# Fitting a nanobody to ribosomal protein eS24

A methionine near the end of a helix offers a flexible, oily patch on our target, the archaeal small ribosomal subunit protein eS24. Nearby strands carry a lysine and a glutamate. The binder, a nanobody, meets this surface mainly through its CDR3 loop. All structures and outcomes here are a model's predictions, unverified by experiment.

Target sequence: MELEIIKKKENPLLHRMEIEFVVRHPKERTPSRNEVRNLIGKNMGAEVERVIIDRMRTTFGMQLVKGYCKIYENVDFAKKIEPDFILIRHGLKEKKGE

Starting binder: QVQLQESGGGLVQAGGSLRLSCAASGRLSPNFTMGWFRQAPGKEREFVAAVRLIDGSTYYADSVKGRFTISRDNAKNTVFLQMNSLKPEDTAVYYCAGMNFGLLSSSPLAYSYWGKGTQVTVSS

In silico complex, binder last:
């Protein structure tokens, strides 16, 4: 599976890089969010915990995933800025009562 | 926002040495990373070395390990590439590259800022 960067934008006020991406996976199953996070972190040189997938969509029959992610300067900025449901989805915050 | 200016390229005989400089200007985060890529005619741009300015962490391509050293002068937002034991296959245009937010990568996809390049030619 291969990463393609469509657009990069620096957001210094939010301490993050903002990325529109495509992941092509010919002859492979659709990658999970964590598999995509790991691929992005590897290519961009960031720890996976700093990579937040905002949204990601498959295109039927095209063997690709299109999405938007953010890479924070460190995980503490992600924890301050992202809503709780995103942090929980990424394993950066525990659900209440668990 | 960030401008990169290379200097120090030139012609050198095999076995010789050359030192490249890259000065960054503009709005750098404290976690700015600077590095070098090179491109020979008809080839893809190849990673050479990078350094994260805040902590001095370095990363080198295997092809240059032990011969090239990247260093920094944070007071001037400048990095240097000391190239020793040069070989004809080191002949290329050398590009300075940069990125914010504490990234450190050998992938050109990661880098947001690029200089215009400086020619290094190593004769036999």
């Amino acid at each position: 599976m291969e990463l393609e960067i469509i657009k990069k934008k620096e957001n210094p006020l939010l301490h993050r890089m903002e990325i529109e991406f495509v992941v092509r996976h010919p002859k492979e199953r659709t990658p999970s969010r964590n598999e995509v996070r790991n691929l992005i972190g590897k290519n961009m040189g960031a720890e996976v915990e700093r990579v937040i997938i905002d949204r990601m969509r498959t295109t039927f029959g095209m063997q690709l995933v299109k999405g938007y992610c953010k890479i924070y300067e460190n995980v503490d900025f992600a924890k301050k800025i992202e809503p709780d449901f995103i942090l929980i989805r990424h394993g950066l915050k525990e659900k209440k009562g668990e | 926002q960030v401008q990169l200016q290379e200097s120090g390229g030139g012609l050198v005989q095999a076995g010789g040495s050359l030192r490249l400089s890259c000065a960054a200007s503009g709005r750098l985060s404290p976690n700015f990373t600077m590095g070098w890529f090179r491109q020979a005619p008809g080839k893809e741009r190849e990673f050479v070395a990078a350094v994260r300015l805040i902590d001095g962490s370095t990363y080198y391509a295997d092809s240059v390990k032990g011969r090239f050293t990247i260093s920094r002068d944070n007071a001037k937002n400048t990095v240097f590439l000391q190239m020793n034991s040069l070989k004809p296959e080191d002949t290329a245009v050398y590009y300075c590259a940069g990125m914010n937010f504490g990234l450190l990568s050998s992938s050109p996809l990661a880098y947001s800022y690029w200089g215009k390049g400086t020619q290094v030619t190593v004769s036999s």

Numbering runs sequentially along each chain, not by an antibody scheme. Every edit is made to the binder's running best, initially the starting sequence.

## The end of the helix

The first mutant has isoleucine in place of Leu104 and aspartate in place of Ser105. Leu104 hydrogen-bonds backbone to backbone with target Gly45, while Ser105 bonds to target Asn43's backbone and rests on Met44. Is it predicted to bind less well than the running best?

Result: Yes, far less well, with no reliable pose. Branching near the backbone, or a negative charge beside the helix's carbonyls, may disturb the fit.

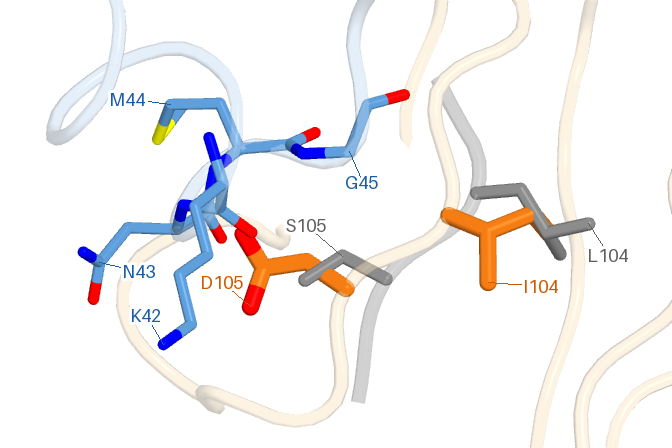
Ile104 and Asp105 superposed near target Asn43, Met44 and Gly45, with old side chains gray, new ones orange and target residues blue. Throughout, dashed lines are the polar contacts of just the one model drawn; a bond that most other predictions lack is treated as absent in the text.

Take proline in place of Leu103, which touches target Ala46, and arginine in place of Tyr111, whose backbone bonds to target Lys8. Is this predicted to be the better binder?

Result: No, much worse, and its placement is uncertain. Proline could bend the loop, though either edit may be responsible.

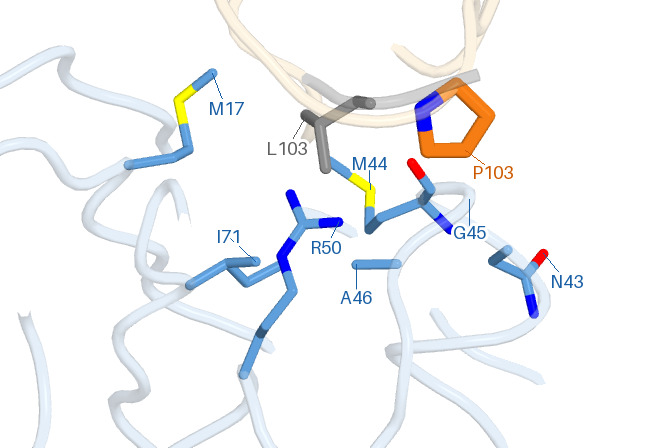
Pro103 superposed near target Met17, Met44 and Ala46.

Ser105 lies against target Asn43 and Met44. What does threonine in place of Ser105 do to the complex's modelled strength?

Result: It strengthens it, and the mutant becomes the running best. Thr105 bonds to target Met44's backbone and touches Gly45. Binder Phe101 shifts from target Glu10 and Pro12 toward Ile71, and binder Asn100 now bonds to Glu10 through backbone instead. Threonine probably helps by keeping a hydroxyl while adding a methyl for packing.

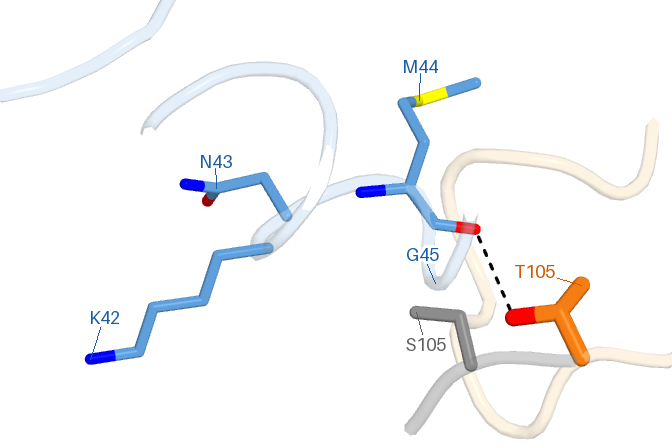
Thr105 beside target Asn43, Met44 and Gly45.

## The charged strand and its neighbors

Gly102 bonds through its backbone to target Glu73. Leu109 does likewise to target Lys8 and touches Asn43. With tyrosine in place of Gly102 and aspartate in place of Leu109, is the computed complex more or less stable?

Result: Much less stable, with no dependable pose. The ring may crowd a tight turn, or the carboxylate may suit leucine's packing site poorly.

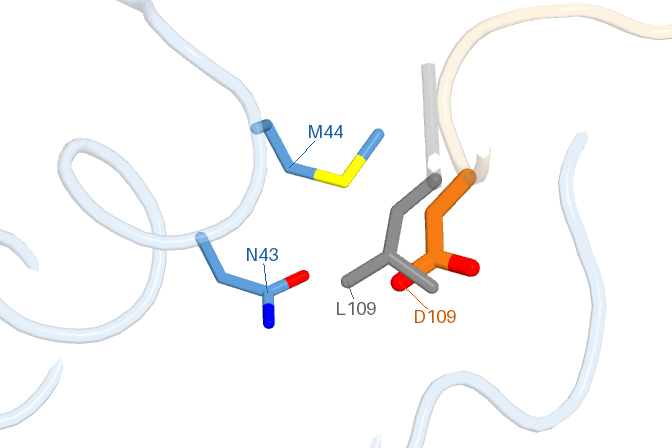
Asp109 near target Asn43 and Met44.

Asn100 lies against target Glu10 and forms a backbone hydrogen bond with it. How does valine in place of Asn100 affect predicted binding?

Result: It impairs it severely, and the model cannot place the binder with confidence. Valine offers the carboxylate no polar side chain, and its branching may strain the loop.

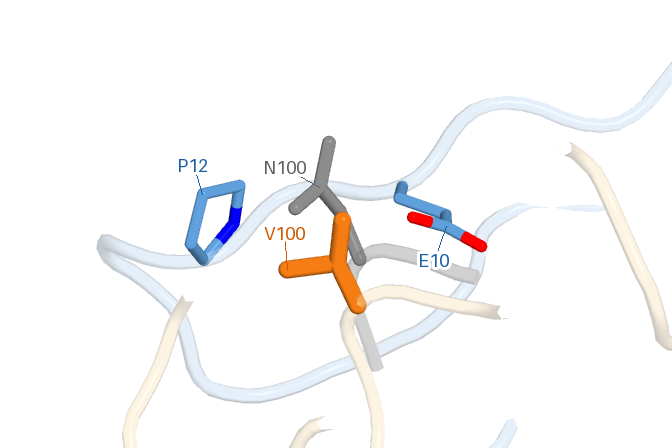
Val100 near target Glu10 and Pro12.

Consider histidine in place of Leu109, which contacts target Lys8 and Asn43, and arginine in place of Tyr113, which only grazes target Glu10. True or false: predicted binding stays about equal?

Result: False; it is far worse. Both positions keep their contacts, but binder Ala110 and Ser112 lose hydrogen bonds to target Lys8, suggesting a loosened grip on the strand.

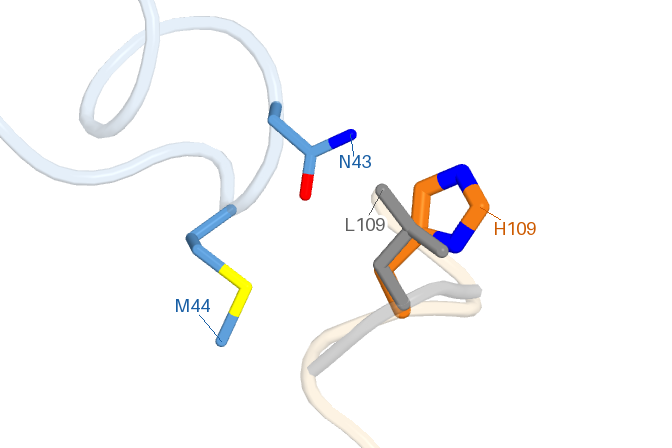
His109 near target Asn43 and Met44.

Asn31, in CDR1, hydrogen-bonds to target His15 and Glu73, and Met99 brushes target Glu10 and Met17. Is a mutant with histidine in place of Asn31 and tyrosine in place of Met99 expected to bind less well?

Result: Yes, much less well, and no trustworthy pose emerges. Either ring might be too bulky here.

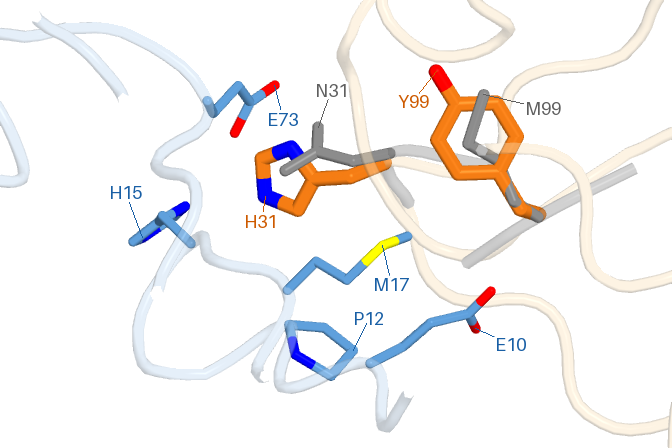
His31 and Tyr99 near target Glu10, His15, Met17 and Glu73.

Tyr111 reaches target Lys8 through a backbone bond. Does phenylalanine in place of Tyr111 give the better predicted binder?

Result: No, a far worse one. The bond survives and binder Phe101 gains contact with target His15, so the contacts do not explain the drop. The missing hydroxyl might support the nanobody's own structure.

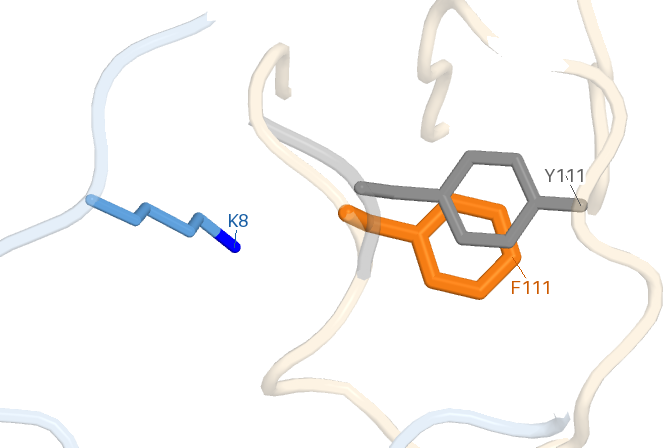
Phe111 near target Lys8.

## Between helix and sheet

Ile54, in CDR2, has no lasting target contact, and Ala110 bonds through its backbone to target Lys8. What do serine in place of Ile54 and isoleucine in place of Ala110 do to predicted strength?

Result: They increase it, and both are carried forward. Ile110 keeps the bond and reaches target Met44, while Ser54 stays clear of the target. Binder Asn100 regains a bond to target Glu10, and Ser112 loses one to Lys8. Added hydrophobic packing is a plausible cause, though neither edit is tested alone.

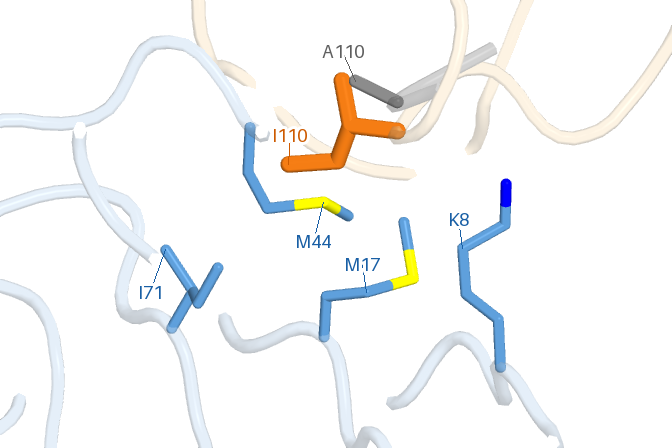
Ile110 among target Lys8, Met17, Met44 and Ile71.

Asn31 bonds to and rests on target Glu73, which also bonds to Gly102's backbone. With serine in place of Asn31 and asparagine in place of Gly102, is the modelled complex more or less stable?

Result: Less stable. Both bonds persist, and packing against Glu73 passes from position 31 to 102. The contacts leave the decline unexplained; the turn may prefer glycine's flexibility.

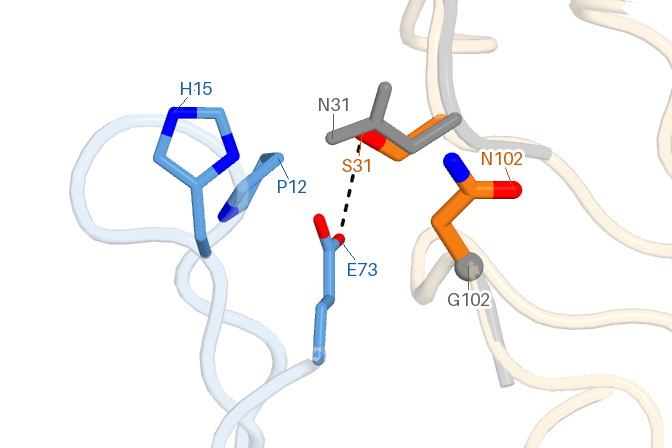
Ser31 and Asn102 near target Pro12, His15 and Glu73.

Ser107 bonds to target Asn43's backbone and touches Met44, while Tyr111's backbone bonds to target Lys8. How do glycine in place of Ser107 and proline in place of Tyr111 affect predicted binding?

Result: They impair it greatly, leaving the pose unresolved. Glycine removes a hydroxyl and proline restricts the backbone; either could unsettle the loop.

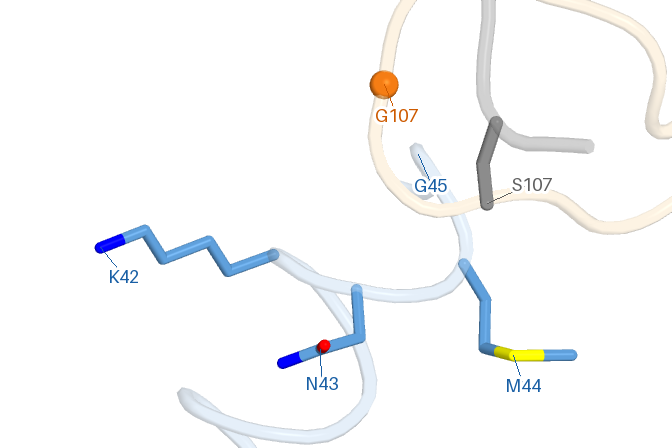
Gly107 superposed near target Asn43 and Met44.

Now take asparagine in place of Ser107 and alanine in place of Ile110. Both old residues touch target Met44, and they bond to target Asn43 and Lys8 respectively. True or false: predicted binding is about equal?

Result: False; it is far worse. Asn107 bonds to Asn43 but leaves Met44, and Ala110 touches Met44 but loses the Lys8 bond. Thinner coverage of the methionine may contribute.

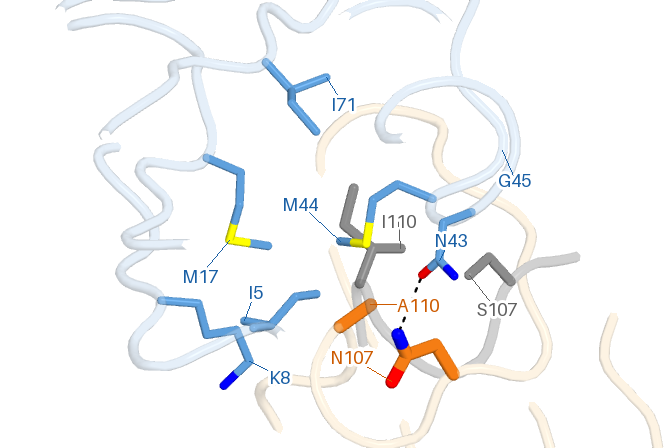
Asn107 and Ala110 near target Lys8, Asn43 and Met44.

Asn100 bonds to target Glu10, and Ser107 contacts target Asn43 and Met44. Is a mutant with arginine in place of Asn100 and tyrosine in place of Ser107 expected to bind less well?

Result: No, better, and it becomes the running best. Arg100 forms a salt bridge with Glu10. Tyr107 spans target Leu3, Ile5, Asn43 and Met44, hydrogen-bonding to Asn43 and Leu3's backbone. Binder Ser112 also recovers its bond to target Lys8. Charge pairing and broader packing may both help, but their shares are unknown.

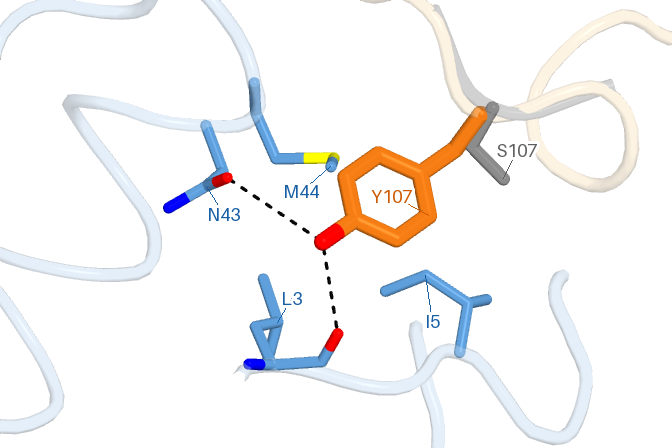
Tyr107 and the earlier serine superposed near target Leu3, Ile5, Asn43 and Met44.

## The two flanks of CDR3

Leu104 bonds backbone to backbone with target Met44 and Gly45, and Ser112 bonds to target Lys8 and Glu10. Do threonine in place of Leu104 and tyrosine in place of Ser112 give the better predicted binder?

Result: No, a much worse one. Thr104 keeps the backbone bonds, but Tyr112 merely leans on Glu10. Binder Met99 and Phe101 also lose packing. The missing polar bonds may account for some of the drop.

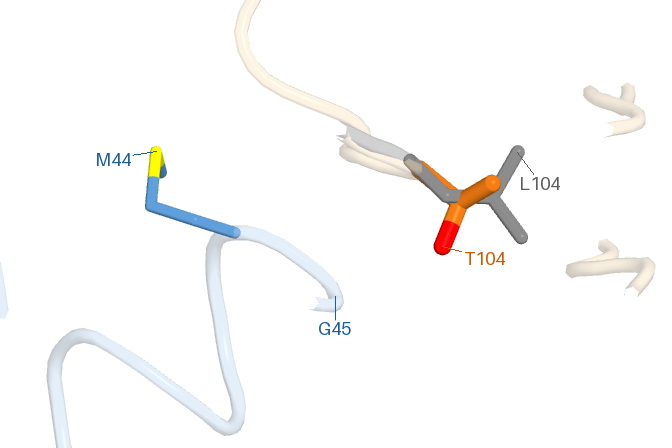
Thr104 beside target Met44 and Gly45.

Ser112 bridges target Lys8 and Glu10. What does asparagine in place of Ser112, alone, do to computed strength?

Result: It weakens it. Asn112 holds Lys8 but loses Glu10, and binder Met99 slips off target Met17. A compact hydroxyl seems better placed to serve both charged partners.

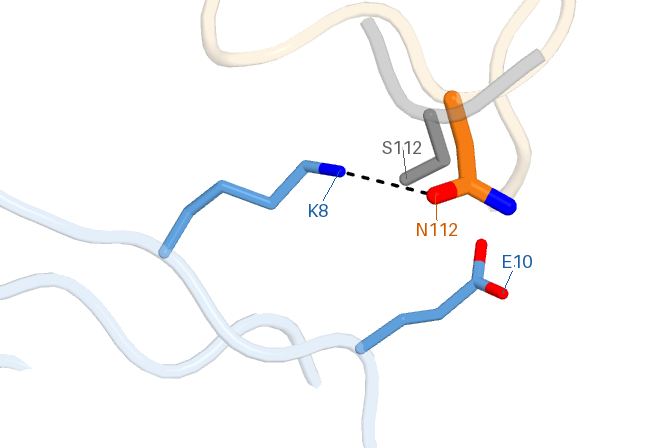
Asn112 near target Lys8 and Glu10.

Leu103 nestles against target Met17, Met44 and Ile71, while Leu109 touches target Ile5 and bonds to Lys8. With phenylalanine in place of Leu103 and methionine in place of Leu109, is the predicted complex more or less stable?

Result: Less stable. Phe103 adds target Ala46, and Met109 adds Ile6 and Lys7. However, binder Arg100 loses its backbone bond to target Glu10, and binder Met99 and Phe101 lose packing. The new side chains may gain contacts by displacing the loop.

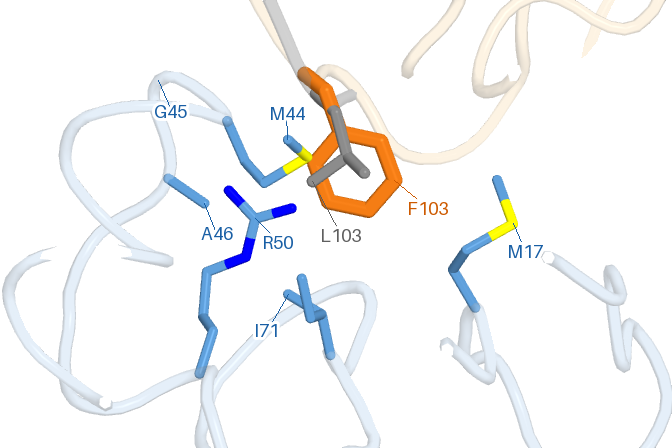
Phe103 among target Met17, Met44, Ala46 and Ile71.

Leu104's backbone pairs with target Met44 and Gly45, and Tyr111 now only skims target Lys8. How do glycine in place of Leu104 and alanine in place of Tyr111 affect predicted binding?

Result: They impair it severely, with no convincing pose. These side chains may brace the loop despite making little target contact.

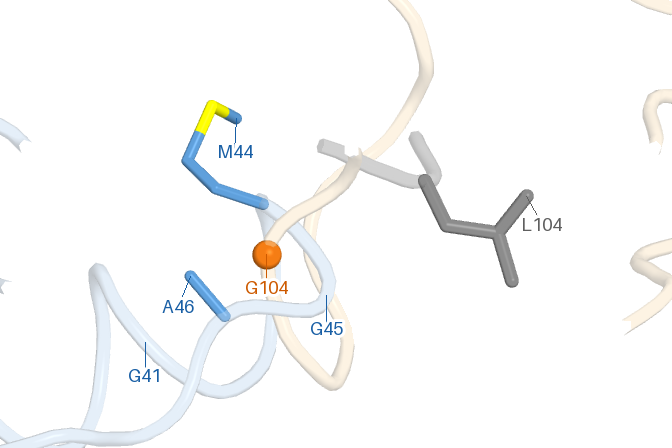
Gly104 superposed near target Met44, Gly45 and Ala46.

## What the target wants

The overall best carries Ser54, Arg100, Thr105, Tyr107 and Ile110. It has a confidently modelled interface and is predicted to bind far better than the starting nanobody.

Its sequence: QVQLQESGGGLVQAGGSLRLSCAASGRLSPNFTMGWFRQAPGKEREFVAAVRLSDGSTYYADSVKGRFTISRDNAKNTVFLQMNSLKPEDTAVYYCAGMRFGLLTSYPLIYSYWGKGTQVTVSS

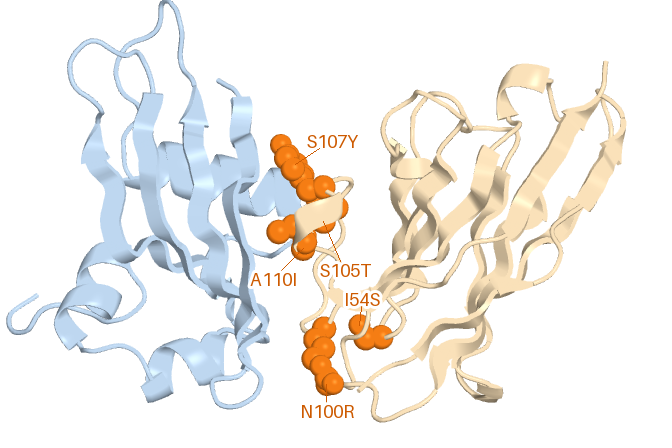
The final complex, with target pale blue, binder pale orange and changed side chains as orange spheres.

The predictions favor hydrophobic cover around target Met44, supplied by binder Leu103, Ile110 and Tyr107, whose ring extends to target Leu3 and Ile5. Binder Leu109 also covers Ile5, and the unedited Phe101 lies along target Pro12, His15 and Met17. At the helix end, they favor Leu104's backbone pairing and the small hydroxyl side chain of Thr105.

The charged residues appear to want well-placed polar partners: binder Arg100 for target Glu10, Ser112 for both Lys8 and Glu10, and Asn31 for Glu73.

Single edits argue against valine at binder position 100, phenylalanine at 111 and asparagine at 112. Paired edits suggest, less firmly, avoiding prolines in CDR3, aspartate at 105 or 109, and replacements for Gly102 or Leu104. Extra contacts seem to pay only when the loop keeps its hold on both helix and strand.